The target is large ribosomal subunit protein eL22, from Bilateria.

Target sequence: MAPLKKPAVKGGKKKKQVLKFTLDCTHPVEDGIMDAANFEQFLQERIKVNGKAGNLGGGVVSIERSKSKITVTSDIPFSKRYLKYLTKKYLKKNNLRDWLRVVANTKESYELRYFQINQDEEEEEDED

Starting minibinder: QEEERMKEKIRLARAILRRFRRNVRRILKEAKKKGNSEEDRLYYLKMILKQLKIMIIFIKRILEQ

Structure prediction before any mutation:
Amino acid sequence: MAPLKKPAVKGGKKKKQVLKFTLDCTHPVEDGIMDAANFEQFLQERIKVNGKAGNLGGGVVSIERSKSKITVTSDIPFSKRYLKYLTKKYLKKNNLRDWLRVVANTKESYELRYFQINQDEEEEEDED
Amino acid sequence: QEEERMKEKIRLARAILRRFRRNVRRILKEAKKKGNSEEDRLYYLKMILKQLKIMIIFIKRILEQ
């Protein structure tokens, strides 16, 4: 008689992977040059789902903010690179593109870092 | 050696100033296209103030080196 290691409880469907990406805006927000709530609202208005922007696909994409970190959660396929694109658009619109870079910290996150004048001009164009 | 470090700091400060001027120029150009309401004027003044704050952050970093 061999006891089971652990009873397995199967309480759900394994149909979908939830994608979760984080945008860390701590540095510019703490320095008072960026408004995290304003950036969150920009993302809500600009993220397209099935070609339609402004309602996050009726809830298949959700955006949450905790202090200066914004988390985008998606029940459908969603590109981390698309978030980088939108973040760059926001920085350009707000005249921050010359000062801030969008840097990938992990496979699931970006951070906004201050531009280093003497090194970063070449990297800015080639990051993608 | 000390003089060379100061020359380098001045060179970096000039690069920072160029970025500041470029961004202020963009803001003023955009302001010219918009209406002249009090809210519009305050908005563009806040954007210019933001550029000044950033320039100060970068200059402080140079001074701390």

The structures and outcomes below are a model's predictions, plausible but untested by experiment.

## Candidate 1

Q: What happens on mutating the binder's asparagine 23 to serine, isoleucine 54 to glutamate and phenylalanine 58 to tyrosine?

A: The candidate ranks far lower than the start, which remains the running best. No reliable pose emerges. Originally, Asn23 on helix 1 hydrogen-bonds to target Asp98, while Ile54 and Phe58 on helix 2 both lie against target Trp99. Burying a charge beside that ring is probably costly, though any of the mutations could contribute.

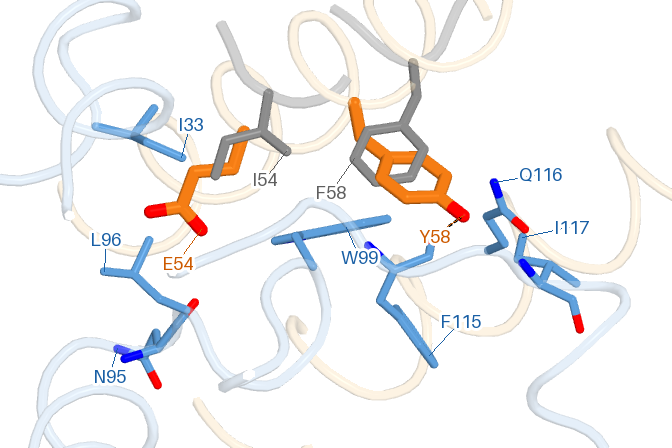
Phenylalanine 58 to tyrosine and isoleucine 54 to glutamate near target Ile33, Trp99 and Phe115, with old side chains gray, new ones orange and target residues blue. These views use one predicted model apiece and draw its polar contacts as dashes; the text goes by what most predictions agree on, which may be fewer bonds.

## Candidate 2

Q: How does the binder fare with methionine 47 to lysine and isoleucine 54 to alanine?

A: It ranks higher and becomes the running best, carrying both mutations forward. On helix 2, Met47 only grazes target Asn95, whereas lysine hydrogen-bonds to that residue and the backbone of target Lys93, and rests against target Asn94. Ala54 keeps isoleucine's contacts with target Ile33 and Trp99. A better polar match or an easier fit could explain the gain.

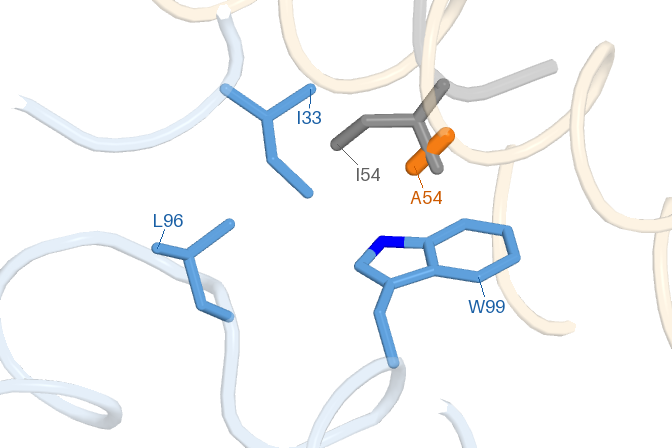
Isoleucine 54 to alanine, with target Ile33, Leu96 and Trp99.

## Candidate 3

Q: What about lysine 47 to tryptophan, lysine 50 to leucine and phenylalanine 58 to methionine, all on the binder's second helix?

A: This ranks far lower than the running best. Trp47 touches target Asn94 and Asn95 without lysine's hydrogen bonds. Leu50 adds target Leu96 to the existing Ile33 contact, and Met58 retains phenylalanine's aromatic partners. The pose shifts, and binder Asn23 loses its hydrogen bond to target Asp98. Greasy contact seems a poor substitute for these polar links.

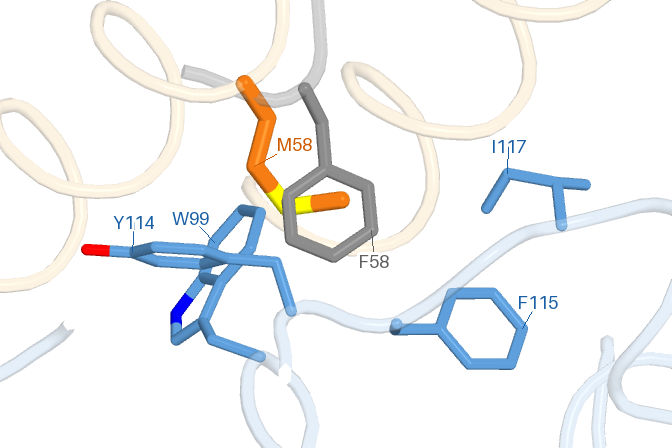
Phenylalanine 58 to methionine, with target Trp99, Tyr114, Phe115 and Ile117.

## Candidate 4

Q: Where do isoleucine 16 to valine, lysine 50 to methionine and phenylalanine 58 to histidine leave the binder?

A: Lower in rank, so the running best stands. Val16 on helix 1 keeps target Trp99 and adds Ile117, and Met50 still meets target Ile33. His58 holds target Trp99 and Tyr114 but trades Phe115 for Ile117. Its smaller, more polar ring may suit this hydrophobic patch less well.

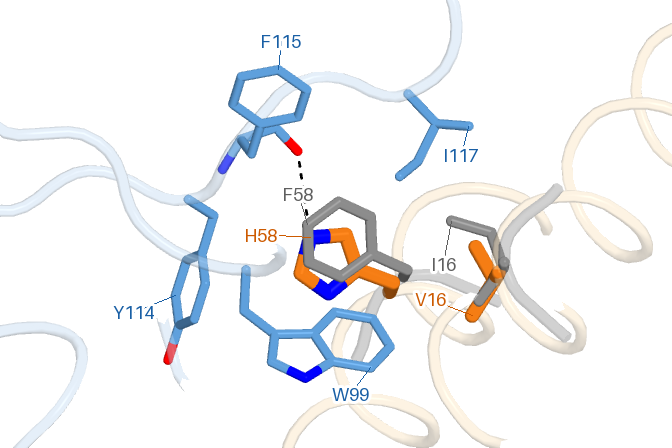
Phenylalanine 58 to histidine and isoleucine 16 to valine, with target Trp99, Tyr114, Phe115 and Ile117.

## Candidate 5

Q: What follows from changing binder isoleucine 16 to lysine and alanine 54 to serine?

A: The candidate falls far below the running best. Lys16 stays against target Trp99 and gains a hydrogen bond to the target's Asp98 backbone, while binder Arg19 swaps its contacts with both for a salt bridge to Asp98. Ser54 loses target Ile33, and binder Phe58 loses target Tyr114. Polar groups around the tryptophan plausibly disturb its packing.

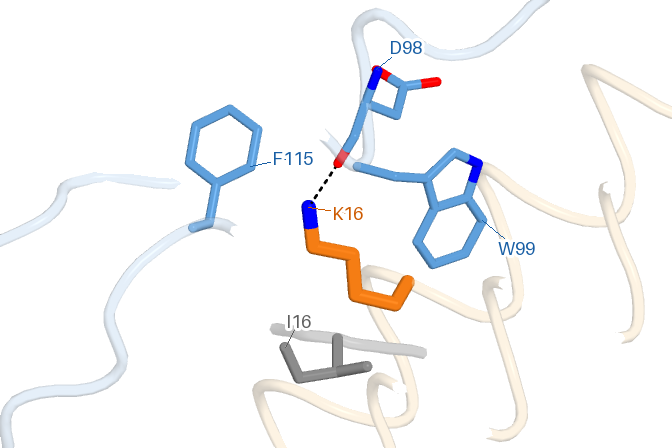
Isoleucine 16 to lysine, with target Asp98, Trp99 and Phe115.

## Candidate 6

Q: Suppose the binder takes alanine 15 to methionine, lysine 47 to leucine and glutamine 51 to lysine?

A: It ranks far lower, and the model cannot place it with confidence. Ala15 on helix 1 has no lasting contact to lose. Leucine, however, cannot make Lys47's hydrogen bonds, and lysine may poorly mimic Gln51, whose amide links helix 2 to target Trp99 and the Asn95 backbone.

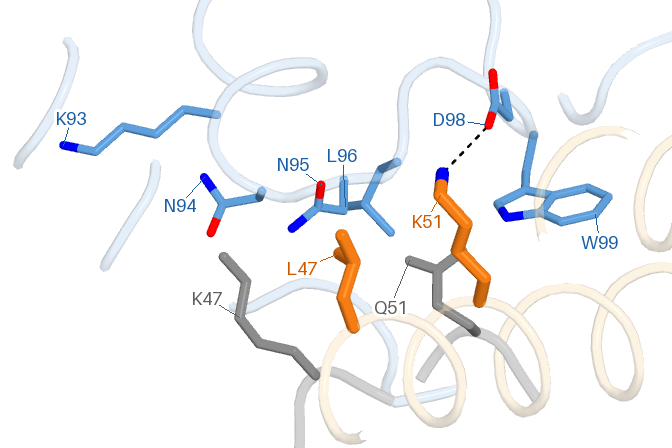
Glutamine 51 to lysine and lysine 47 to leucine, with target Lys93, Asn94, Asn95 and Trp99.

## Candidate 7

Q: How do arginine 14 to glutamine, isoleucine 27 to leucine and glutamine 65 to aspartate affect the binder?

A: Together they rank far lower. Position 14 on helix 1 has no steady partner before or after. Further along, Leu27 only brushes target Asn95, where isoleucine sits firmly, and the terminal Asp65 gives up glutamine's contact with target Ile117. These modest losses do not fully explain so large a drop.

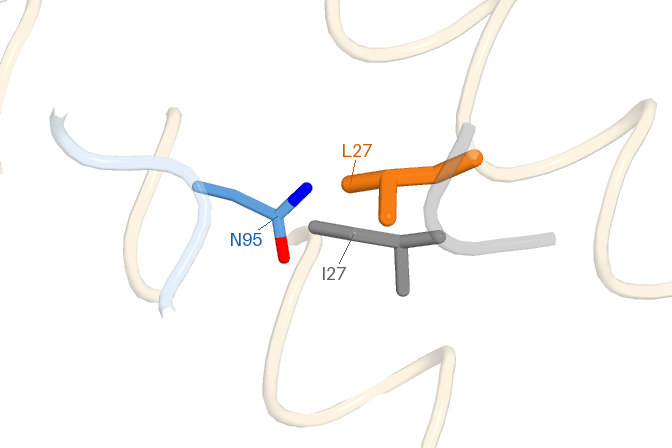
Isoleucine 27 to leucine, with target Asn95.

## Candidate 8

Q: What comes of mutating binder arginine 14 to tyrosine, alanine 15 to lysine and alanine 54 to arginine?

A: The result ranks far lower, with no dependable pose. In the running best, neither Arg14 nor Ala15 steadily touches the target. Suspicion therefore falls on Arg54, which puts a long, charged side chain where a methyl group meets target Ile33 and Trp99.

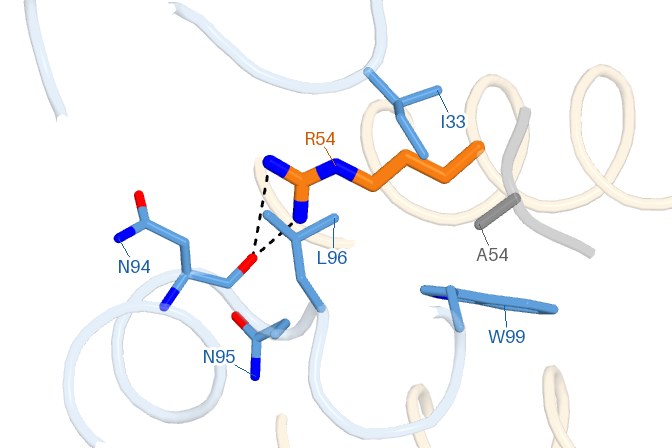
Alanine 54 to arginine, with target Ile33, Leu96 and Trp99.

## Candidate 9

Q: What if the binder has glutamate 30 to serine and glutamine 51 to serine?

A: That pair ranks lower. On helix 1, Ser30 loses glutamate's faint contact with target Asn95. Ser51 still hydrogen-bonds to target Trp99 but no longer to the Asn95 backbone, which binder Asn23 picks up instead. Glutamine's length probably lets it bridge partners that serine cannot span.

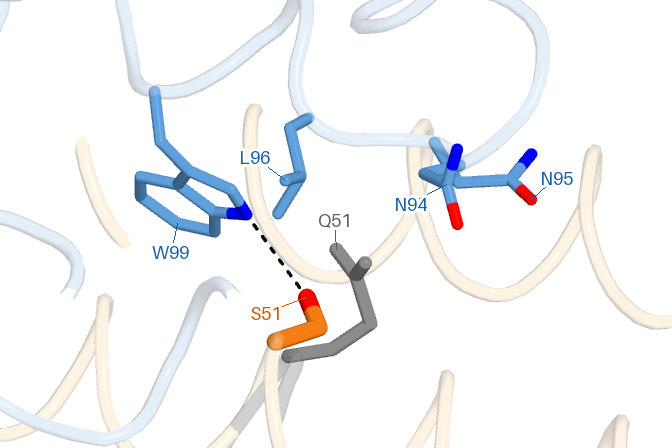
Glutamine 51 to serine, with target Asn95 and Trp99.

## Candidate 10

Q: How does the binder respond to isoleucine 27 to threonine and glutamate 30 to proline?

A: It ranks far lower than the running best. Thr27 replaces packing against target Asn95 with a hydrogen bond, but binder Lys47 loses its own bond to that residue. Pro30 makes no steady contact and, lacking a backbone amide hydrogen, may distort helix 1.

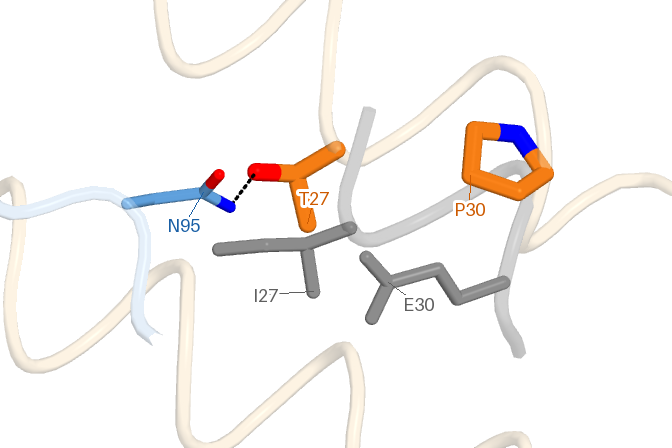
Isoleucine 27 to threonine and glutamate 30 to proline, with target Asn95.

## Candidate 11

Q: What is the effect of arginine 11 to glutamine and isoleucine 57 to glutamate in the binder?

A: A far lower rank, and no trustworthy pose. Arg11 on helix 1 has no steady partner in the running best, but Ile57 on helix 2 lies against target Asp31 and Tyr114. Glutamate there would replace hydrophobic packing with a negative charge beside another, a likely source of repulsion.

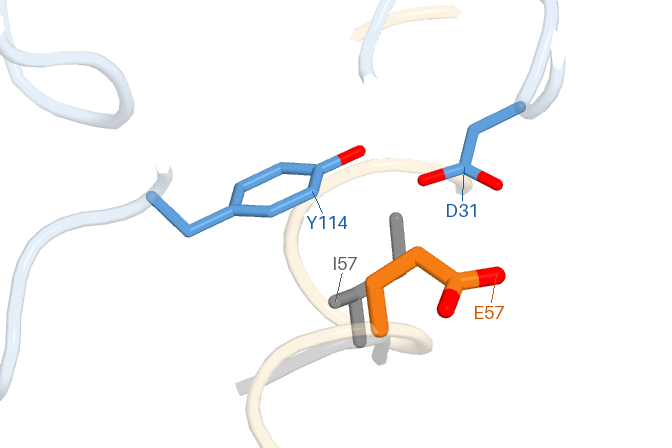
Isoleucine 57 to glutamate, with target Asp31 and Tyr114.

## Candidate 12

Q: How does the binder do with alanine 54 to tyrosine and glutamine 65 to tyrosine?

A: It ranks far lower, and its placement is uncertain. Tyr65 replaces a residue touching target Ile117, with unknown effect. Tyr54 may simply be too bulky: the space beside target Ile33 and Trp99 accepts alanine or isoleucine, but candidates with glutamate, arginine or tyrosine there all lack a convincing pose.

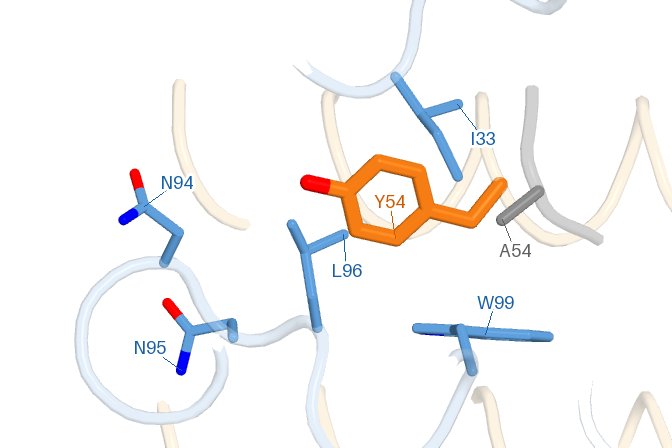
Alanine 54 to tyrosine, with target Ile33, Leu96 and Trp99.

## Candidate 13

Q: What happens with binder glutamate 8 to arginine, leucine 12 to glutamine and isoleucine 62 to valine?

A: This candidate ranks higher, and all three mutations pass into the new running best. On helix 1, Gln12 turns leucine's packing against target Ile117 into a hydrogen bond to its backbone, while Val62 on helix 2 preserves contact with the same residue. Position 8 stays clear of the target, though arginine might complement its acidic tail from a distance. The new bond is a plausible contributor, but is not tested alone.

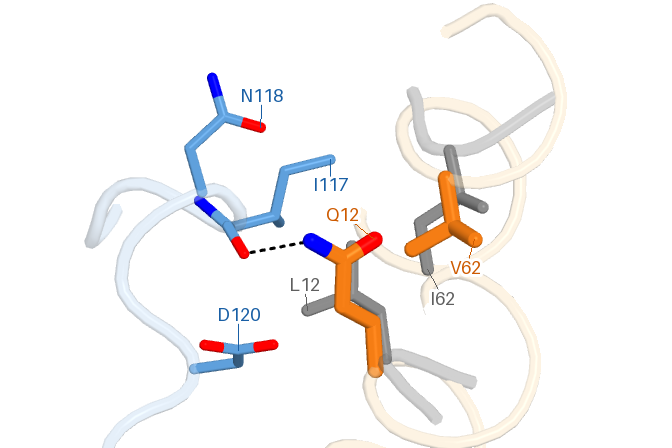
Leucine 12 to glutamine and isoleucine 62 to valine, with target Ile117, Asn118 and Asp120.

## Candidate 14

Q: Where does the binder land with arginine 26 to lysine, leucine 45 to methionine and arginine 61 to methionine?

A: It ranks about level with the running best, which is kept. Lys26 on helix 1 drops arginine's salt bridge to target Asp98, and binder Glu30 loses a hydrogen bond to target Asn95. On helix 2, position 45 remains out of contact, and Met61 only skims target Tyr114, Phe115 and Ile117, where arginine leans on Tyr114. The lost contacts appear dispensable in this combination.

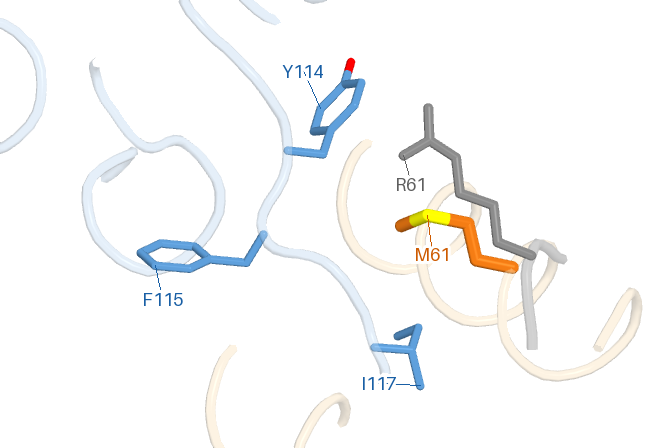
Arginine 61 to methionine, with target Tyr114, Phe115 and Ile117.

## Candidate 15

Q: What about changing binder isoleucine 16 to phenylalanine, arginine 61 to aspartate and glutamine 65 to leucine?

A: The rank is far lower. Phe16 still meets target Trp99, but Asp61 lets go of target Tyr114, Leu65 leaves target Ile117, and binder Glu30 again loses its bond to target Asn95. Since position 61 tolerates methionine, aspartate's shortness or charge may matter, as may crowding by Phe16.

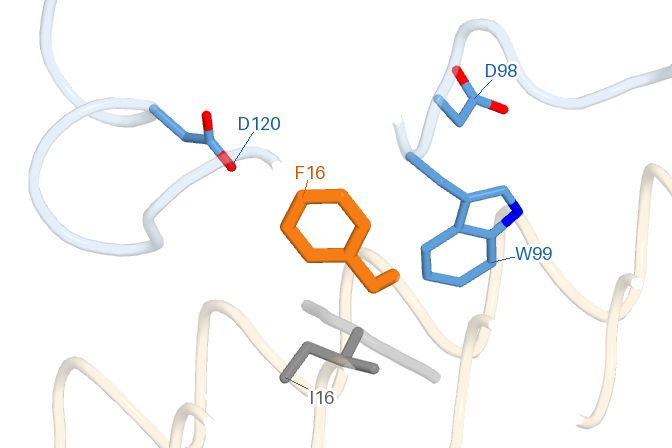
Isoleucine 16 to phenylalanine, with target Asp98, Trp99 and Asp120.

## Candidate 16

Q: How does the binder fare with arginine 22 to serine and asparagine 23 to tyrosine?

A: It ranks far lower and adopts a different pose. Arg22's salt bridge and Asn23's hydrogen bond to target Asp98 both disappear. Ser22 now touches target Ile117, while Tyr23 hydrogen-bonds to the target's Trp99 backbone and nestles among Trp99, Phe115 and Ile117. The original pair probably helps hold helix 1 in register.

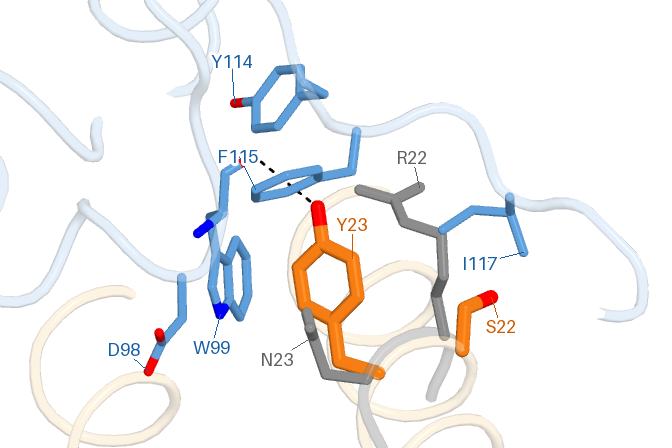
Asparagine 23 to tyrosine and arginine 22 to serine, with the old binder laid onto the new pose beside target Asp98, Trp99, Phe115 and Ile117.

## The overall best

Candidate 13 is the best design, ranking far higher than the start with a confidently predicted interface. It carries Lys47 and Ala54 from candidate 2, plus Arg8, Gln12 and Val62.

Final sequence: QEEERMKRKIRQARAILRRFRRNVRRILKEAKKKGNSEEDRLYYLKKILKQLKAMIIFIKRVLEQ

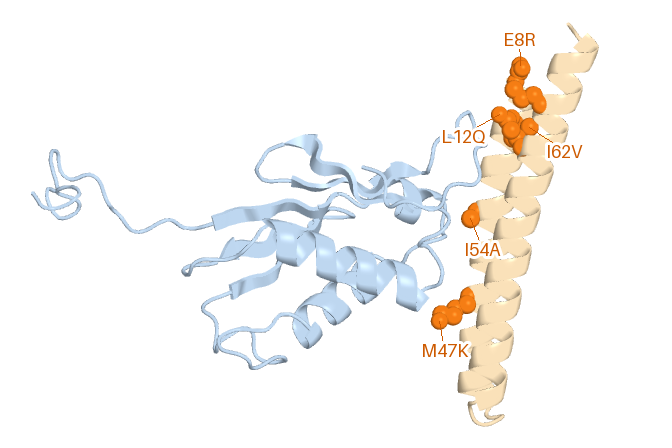
The whole final complex, with the target pale blue, the binder pale orange and side chains that differ from the start as orange spheres.

## What the target wants

The predictions favor hydrophobic packing around target Trp99, supplied by binder Ile16, Phe20, a small Ala54 and an aromatic Phe58. Binder Ile57 extends this to target Tyr114, and Val62 and Gln65 to target Ile117.

Around that core, they favor polar side chains with the right reach: binder Lys47 for target Asn95 and the Lys93 backbone, Gln51 for target Trp99 and the Asn95 backbone, Arg22 and Asn23 for target Asp98, and Gln12 for the target's Ile117 backbone. Binder Ile27 packs beside target Asn95, while positions 26 and 61 allow some variation.

Because mutations come in groups, individual blame remains an inference. Still, the predictions argue against charged, polar or aromatic residues at binder position 54, acids at 57 or 61, proline within helix 1, and replacing Phe58 or the hydrogen-bonding side chains at 23, 47 and 51.